# Nanobody design against a Bacteroidota adhesin head GIN domain protein

The target is an auto-transporter adhesin head GIN domain-containing protein from Bacteroidota.

Target sequence: MTKTLLSIAFALFFFSASAQIQDQDLLKTDKHEIAIKPGKLVNIFNAKKGELVKLECVDGTTISFTVNMNVWNQELVRTLGGKLEGNKETFITLTQADLKQGIIYEGNIISHKSNIAFKIFTAKEGTVYLQKTTKDNILVTD

Starting nanobody, numbered sequentially along the chain: QVQLQESGGGLVQAGGSLRLSCAASGSISSNMLVGWYRQAPGKQREFVAISILDRTSYAGSVKGRFTISRDNAKNTVYLQMNSLEPEDTAVYYCNVQFLNLKYWGQGTQVTVSA

Co-folded model of the target and the binder:
């Protein structure tokens, strides 16, 4: 005796699975600067090739990328490289440097299809920001 | 402190090729952002090519004709320019950025005659 109630359970399960927008199209944002949540960067530098990493921002923005490189360039410097979710041909590079004054983070987000870019930097107070810019300006700004 | 010196510019006929070099006085590693920019007389500086890690990106006007590369063992960045057009005439600048350090070369003139 088989009773099929799958259609009701499927509808309730599908209806109760609220879709939260976790990844936004970063290239379309109106924001000029976005702060990364404190303490969220420490755990990502052990990510392996192929692993999905999520960066959480103070404003609720989530930046997701799939890691394709994790390299030690010097004894105290480590760099992640990855491809952004939801933005074709857009790549993130993020470096952690353990300096005498503290740990700093630096990086960029660069797209093959857009002149829009982001600079990632550690401010003097220790907050890590994404700053919207362009490929024309990413190396110029002091 | 890194100093950058470009070379390989000059006068070339349309359709020709040039290879620009940018020699760095210090170590260049794959996680440094390196690039080539150009500025023609009376125009704003424009992006030509950038490279970081295993990735490159090009301005639309040069894609398929120009290739950025680097030899980290020689601390040198290259720009191979093929199928040159008079519109490519400009001063070409090499740039390197790592952490809070930004370095520009002095520039090298490329002139493409018809």
């Amino acid at each position: 005796m088989t009773k099929t109630l799958l259609s009701i359970a499927f509808a309730l399960f599908f209806f109760s699975a609220s879709a939260q927008i976790q990844d936004q199209d970063l290239l379309k944002t109106d924001k000029h600067e976005i702060a990364i949540k404190p303490g969220k960067l420490v755990n990502i530098f052990n990510a392996k090739k192929g692993e999905l990493v999520k960066l959480e921002c103070v404003d609720g923005t989530t930046i997701s990328f799939t890691v394709n490189m994790n390299v030690w360039n010097q004894e105290l410097v480590r760099t992640l490289g990855g491809k952004l979710e939801g933005n074709k041909e857009t790549f993130i590079t993020l470096t952690q440097a353990d300096l005498k004054q503290g740990i700093i983070y630096e990086g960029n987000i660069i797209s093959h299809k857009s002149n829009i870019a982001f600079k990632i930097f550690t401010a003097k107070e220790g907050t890590v920001y994404l700053q919207k810019t362009t490929k024309d300006n990413i190396l110029v700004t002091d | 402190q890194v100093q950058l010196q470009e070379s390989g510019g000059g006068l070339v006929q349309a359709g020709g090729s040039l290879r620009l070099s940018c020699a760095a006085s210090g170590s260049i590693s794959s996680n440094m952002l390196v690039g080539w920019y150009r500025q023609a007389p009376g125009k704003q500086r424009e992006f030509v090519a950038i490279s970081i890690l295993d990735r490159t990106s090009y301005a639309g006007s040069v894609k398929g004709r120009f290739t950025i590369s680097r030899d980290n063992a020689k601390n040198t960045v290259y720009l191979q320019m093929n199928s040159l057009e008079p519109e490519d005439t400009a001063v070409y600048y090499c740039n390197v950025q790592f952490l809070n350090l930004k370095y520009w070369g002095q520039g090298t003139q490329v002139t493409v005659s018809a």

All structures and effects described here come from computational prediction, and none is measured.

## 1. I50V

In the starting design, which is the first baseline, Ile50 of the binder's CDR2 rests against the target's Ile110 and Lys135. With I50V, the candidate is predicted to bind far more weakly, and the baseline stands.

The variant has no reliable placement on the target, so its contacts cannot be read. Valine is only one carbon shorter, which suggests that this spot depends on a close hydrophobic fit.

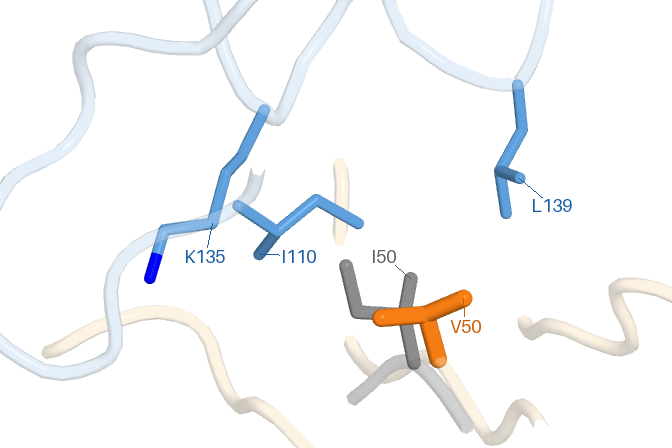
I50V near the target's Ile110, Lys135 and Leu139, with the old side chain in gray, the new one in orange and target residues in blue. In every panel, a dashed line is a polar contact in that particular model; the text goes by what most predictions agree on, which may be fewer bonds.

## 2. I50H

I50H puts an imidazole ring where the binder's isoleucine meets target Ile110 and Lys135. The modelled interaction gets much weaker, and Ile50 stays.

Again no dependable binding geometry emerges. A flat, polar ring probably fits poorly where an aliphatic chain sat. Together with valine, this points to a need for both the size and the nonpolar character of isoleucine.

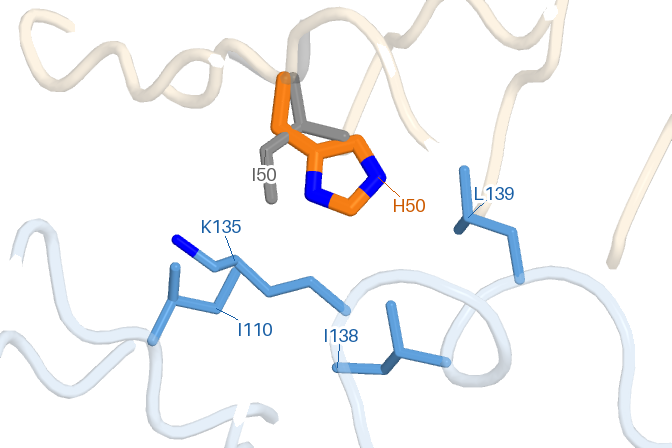
I50H laid onto the baseline's pose, with target Ile110, Lys135, Ile138 and Leu139.

## 3. N100G

Asn100, in the binder's CDR3, only grazes the target's Ile104 and Glu106, and N100G removes its side chain. This candidate is predicted to bind more tightly and becomes the baseline.

The backbone of Gly100 now forms a hydrogen bond with target Glu106, as that of the binder's Leu99 already does. Glycine allows backbone angles that other residues resist, and it may let the loop settle against this target strand while giving up little side-chain contact.

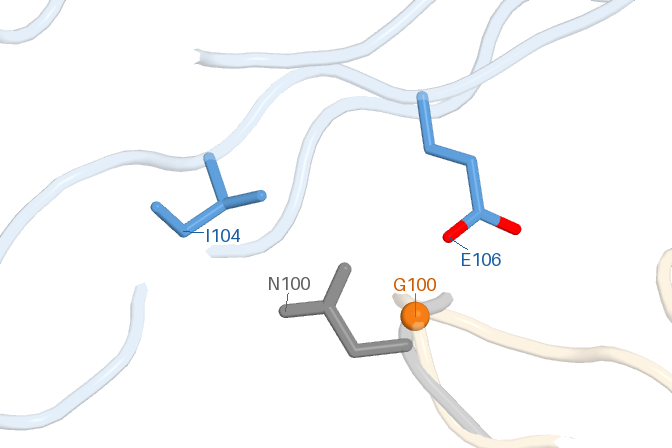
N100G beside target Ile104 and Glu106.

## 4. S57D

The binder's Ser57, in CDR2, hydrogen bonds to target Lys135. With S57D the modelled interaction gets stronger, so the mutation joins N100G in the baseline.

Asp57 forms a salt bridge with Lys135, hydrogen bonds to target His112, and lies against both that histidine and Ile110. Nearby, the binder's Arg55 gains a hydrogen bond to target Thr93, while the backbone of binder Thr56 loses its bond to His112. The likely source of the gain is a carboxylate that can satisfy the lysine and the histidine at once.

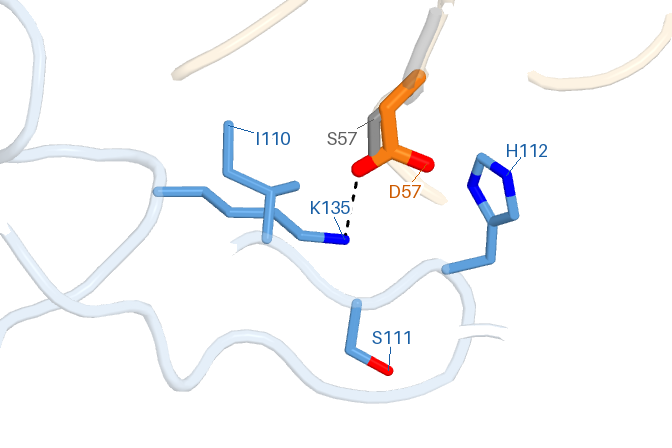
S57D with target Ile110, Ser111, His112 and Lys135.

## 5. L99I

Leu99 of the binder's CDR3 touches target Ala97 and bonds to Glu106 through its backbone. L99I leaves predicted binding essentially unchanged, and the baseline keeps leucine.

Ile99 preserves both interactions and also reaches target Thr95 and Ile104, although binder Arg55 loses its hydrogen bond to Thr93. Either isomer appears to serve, perhaps because the backbone bond does not depend on how the side chain branches.

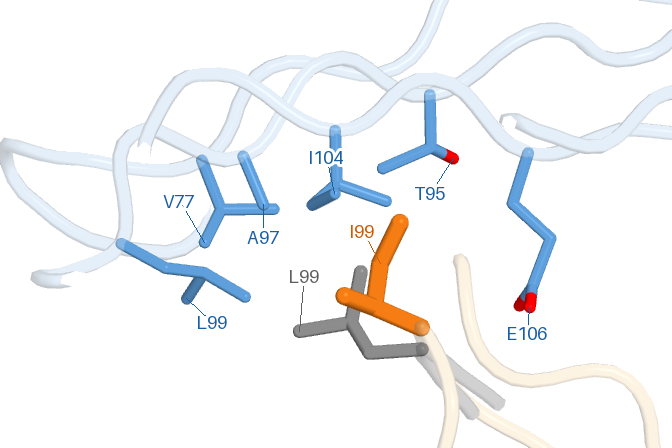
L99I among the target's Thr95, Ala97, Ile104 and Glu106.

## 6. L53I

L53I makes the same exchange in CDR2, where the binder's Leu53 lies across target Met69, Thr79 and Thr93. The candidate is predicted to bind much more weakly and is dropped.

Ile53 still meets Met69 and Thr79 but no longer Thr93, and the neighboring binder Asp54 loses its hydrogen bond to target Asn68. These losses seem modest for so large an effect. Branching next to the backbone may distort the loop or keep the side chain from seating against the target's strands.

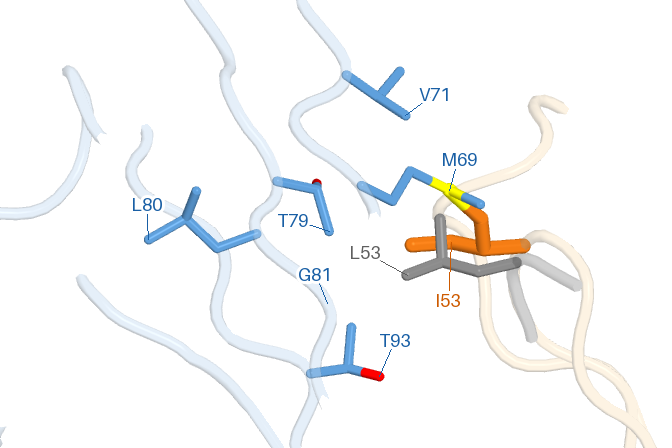
L53I with target Met69, Val71, Thr79 and Thr93.

## 7. I52T

Ile52 in the binder's CDR2 sits against target Thr93. After I52T, the modelled interaction is about as strong as before, so the baseline is unchanged.

Thr52 only brushes Thr93 and Asn108 on the target, and the hydrogen bond from binder Arg55 to Thr93 disappears. The full bulk of isoleucine seems dispensable here, at least when its replacement is also β-branched.

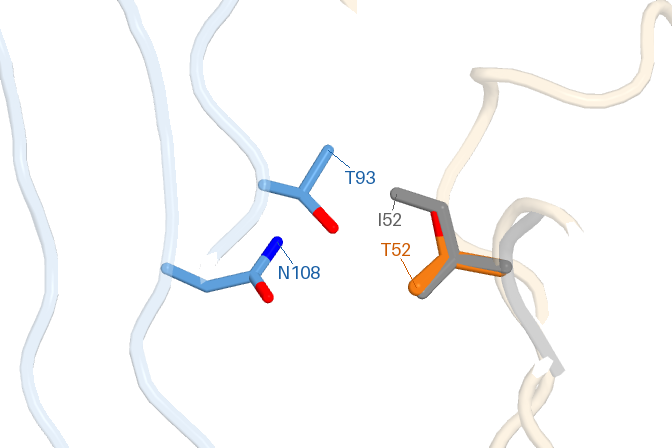
I52T next to target Thr93 and Asn108.

## 8. R55F

The binder's Arg55, in CDR2, leans on target Phe91 and hydrogen bonds to Thr93 and the backbone of Ile92. R55F is predicted to bind more tightly and is carried forward with N100G and S57D.

Phe55 gives up those hydrogen bonds and contacts target Phe91, Ile110 and His112. Binder Leu53 also picks up target Val71, while Asp57 loses touch with Ile110. This aromatic and aliphatic patch probably suits a nonpolar ring better than a flexible, charged chain that is costly to take out of water.

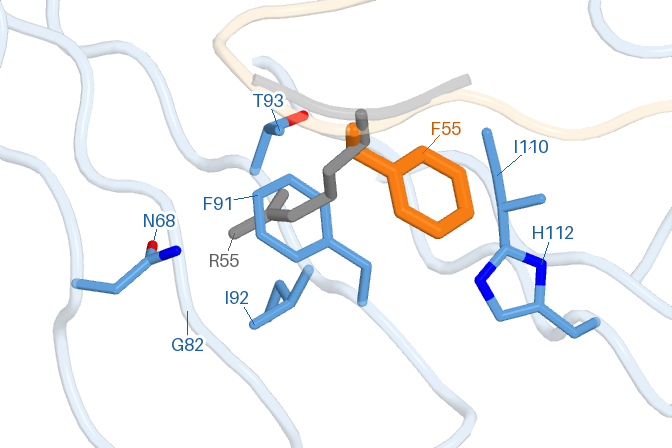
R55F with target Phe91, Ile92, Thr93, Ile110 and His112.

## 9. D57K

D57K reverses the charge of the binder residue that pairs with target Lys135 and hydrogen bonds to His112. The modelled interaction becomes far weaker, and Asp57 remains.

No trustworthy pose is found for this candidate. Lysine cannot replace the salt bridge and would bring a positive charge close to Lys135, so repulsion is a plausible cause.

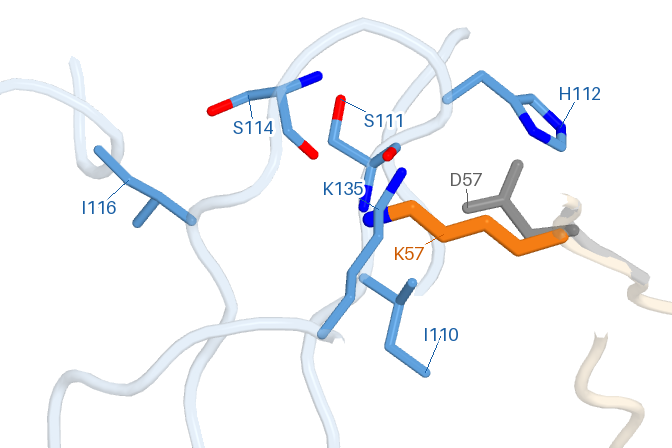
D57K laid onto the baseline's pose, near target Ile110, His112 and Lys135.

## 10. I52N

I52N places an amide where the binder's Ile52 touches target Thr93. Predicted binding is weaker, and the mutation is not kept.

Asn52 stays in contact with Thr93 and forms hydrogen bonds to it and to target Asn108, so the contacts alone do not explain the decline. Since threonine is tolerated, polarity as such is unlikely to be the whole problem. The new bonds may fail to repay the cost of burying an amide, or the loop may prefer a β-branched residue.

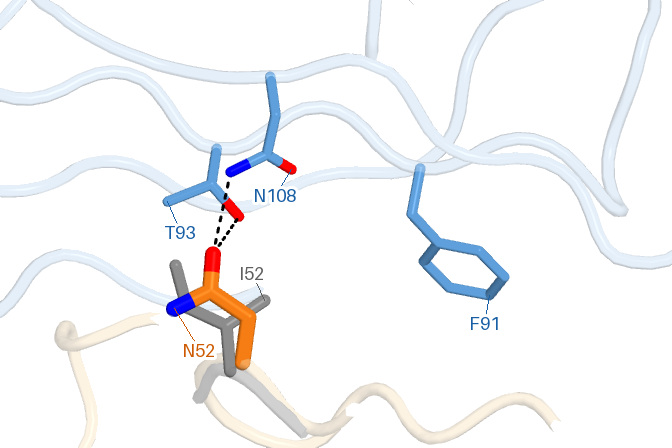
I52N with target Phe91, Thr93 and Asn108.

## 11. T56V

Thr56 in the binder's CDR2 has only a glancing contact with target His112, and T56V swaps its hydroxyl for a methyl group. The candidate is predicted to bind about as well as the baseline, which retains threonine.

Val56 remains peripheral, skimming target Phe91 and His112. Binder Phe55 shifts from Ile110 and His112 toward target Asn68, Gly81 and Gly82, and the bond between binder Asp54 and Asn68 is lost. The ring may have more than one acceptable resting place, and that hydrogen bond appears not to be essential.

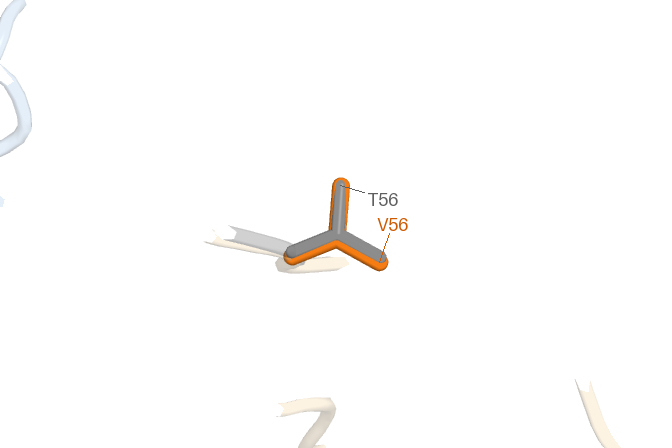
T56V, with no target residue close enough to be drawn.

## 12. Q97L

Gln97 in the binder's CDR3 touches target Leu139 and hydrogen bonds to the backbone of Ile138. Q97L makes no clear difference to the modelled interaction, so glutamine stays.

Leu97 keeps the Leu139 contact without the hydrogen bond. Elsewhere, the binder's framework Arg45 reaches target Val140, and Phe55 again leaves Ile110 and His112 for Gly81 and Gly82. Covering Leu139 may matter more than the polar bond, though these other shifts could mask a loss.

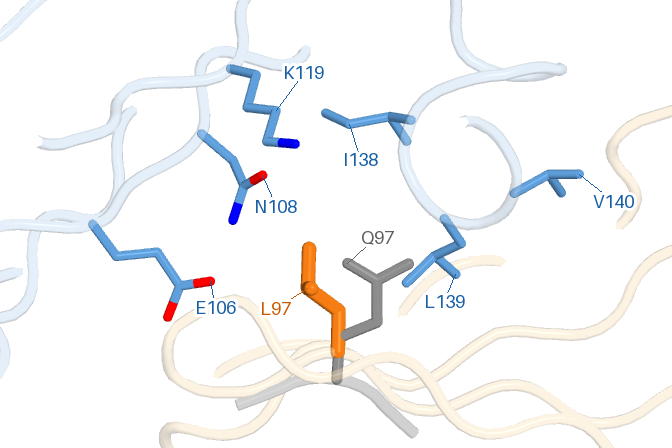
Q97L near target Ile138, Leu139 and Val140.

## 13. S30E

The binder's Ser30, in CDR1, lies just within reach of target Val71. With S30E, predicted binding holds about level, and the baseline stands.

Glu30 makes fuller contact with Val71, and the binder's framework Trp104 gains target Leu139. The carboxylate finds no charged partner, which may be why the added contact brings no benefit.

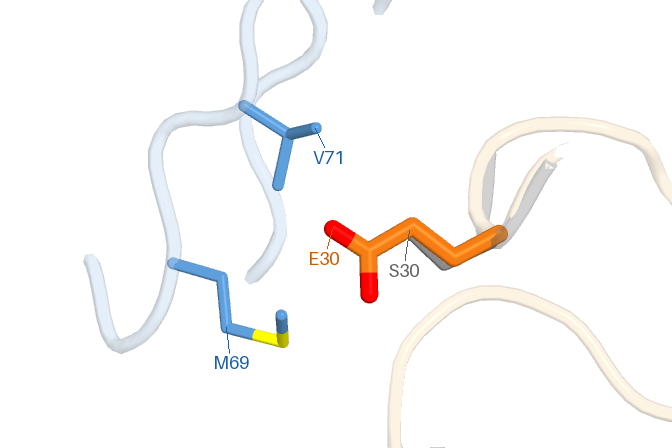
S30E beside target Met69 and Val71.

## 14. D57Y

D57Y puts a neutral aromatic side chain in place of the binder aspartate that engages target Lys135 and His112. The modelled interaction gets weaker, and the baseline keeps Asp57.

Tyr57 lies against target Ile110 and His112, with neither the salt bridge nor the hydrogen bond. The binder's Ile50 and Phe55 both lose Ile110, Phe55 gains target Gly81, and Asp54 loses its bond to Asn68. The ring probably crowds its neighbors while failing to make up for the lost charge pair.

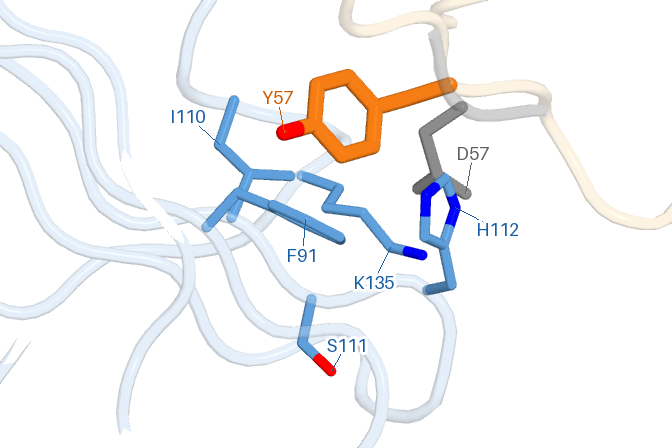
D57Y with target Phe91, Ile110, His112 and Lys135.

## 15. S30D

S30D introduces a short acidic side chain where the binder's Ser30 grazes target Val71. This candidate is predicted to bind neither more tightly nor more weakly to any clear degree, and serine is retained.

Asp30 has no persistent contact with the target, while binder Trp104 again picks up Leu139. Serine, glutamate and aspartate all fare alike, suggesting that this position lies at the edge of the interface.

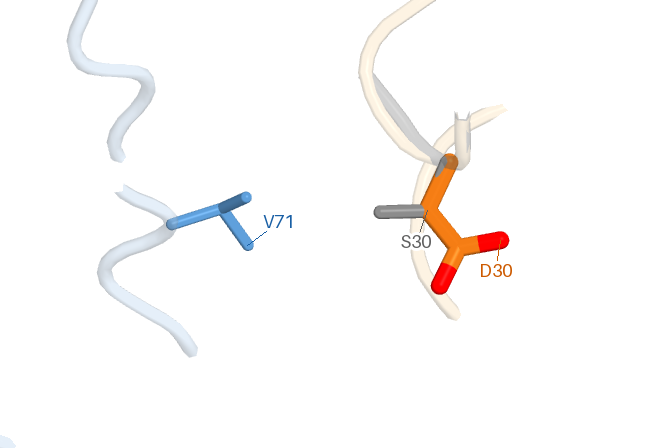
S30D near target Val71.

## What the predictions favor

The best design carries R55F/S57D/N100G. It is predicted to bind far more tightly than the start, with a confidently modelled interface.

Final sequence: QVQLQESGGGLVQAGGSLRLSCAASGSISSNMLVGWYRQAPGKQREFVAISILDFTDYAGSVKGRFTISRDNAKNTVYLQMNSLEPEDTAVYYCNVQFLGLKYWGQGTQVTVSA

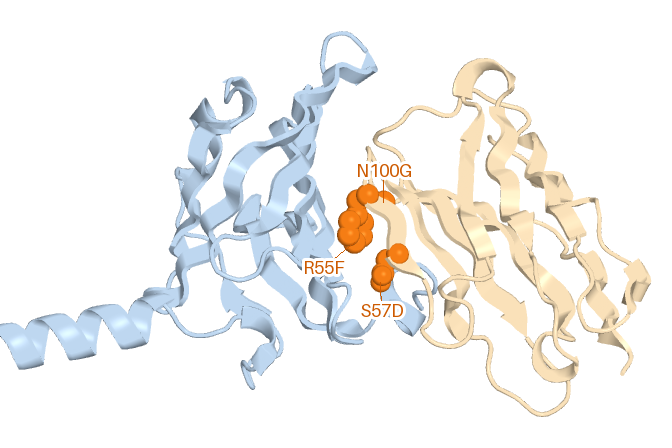
The final complex, with the target in pale blue, the binder in pale orange and the side chains that differ from the start as orange spheres.

The predictions are most demanding in the binder's CDR2. They favor Ile50, which in the final design meets target Ile110 and Leu139, and Leu53, which covers target Met69, Val71, Thr79 and Phe91. They also favor an aromatic ring at 55 beside target Phe91, and aspartate at 57 to pair with Lys135 and His112. In CDR3, glycine at 100 is preferred, with the backbone of binder residues 99 and 100 bonding to target Glu106.

The binder's Leu33, Tyr37, Phe47, Asn95 and Trp104 cover the target's Lys135 to Val140 segment, and its Asn31 bonds to target Asn73 and Thr79. These positions are untested, so their importance is inferred from contacts alone. Binder positions 30, 56, 97 and 99 accept the substitutions tried without predicted gain, and 52 accepts threonine.

The predictions argue against shortening Ile50 or making it polar, β-branching at 53, asparagine at 52, and a positive or bulky neutral residue at 57. Extra contacts alone do not reliably strengthen the modelled interaction with this target, which appears to reward close nonpolar fit and a well-placed negative charge.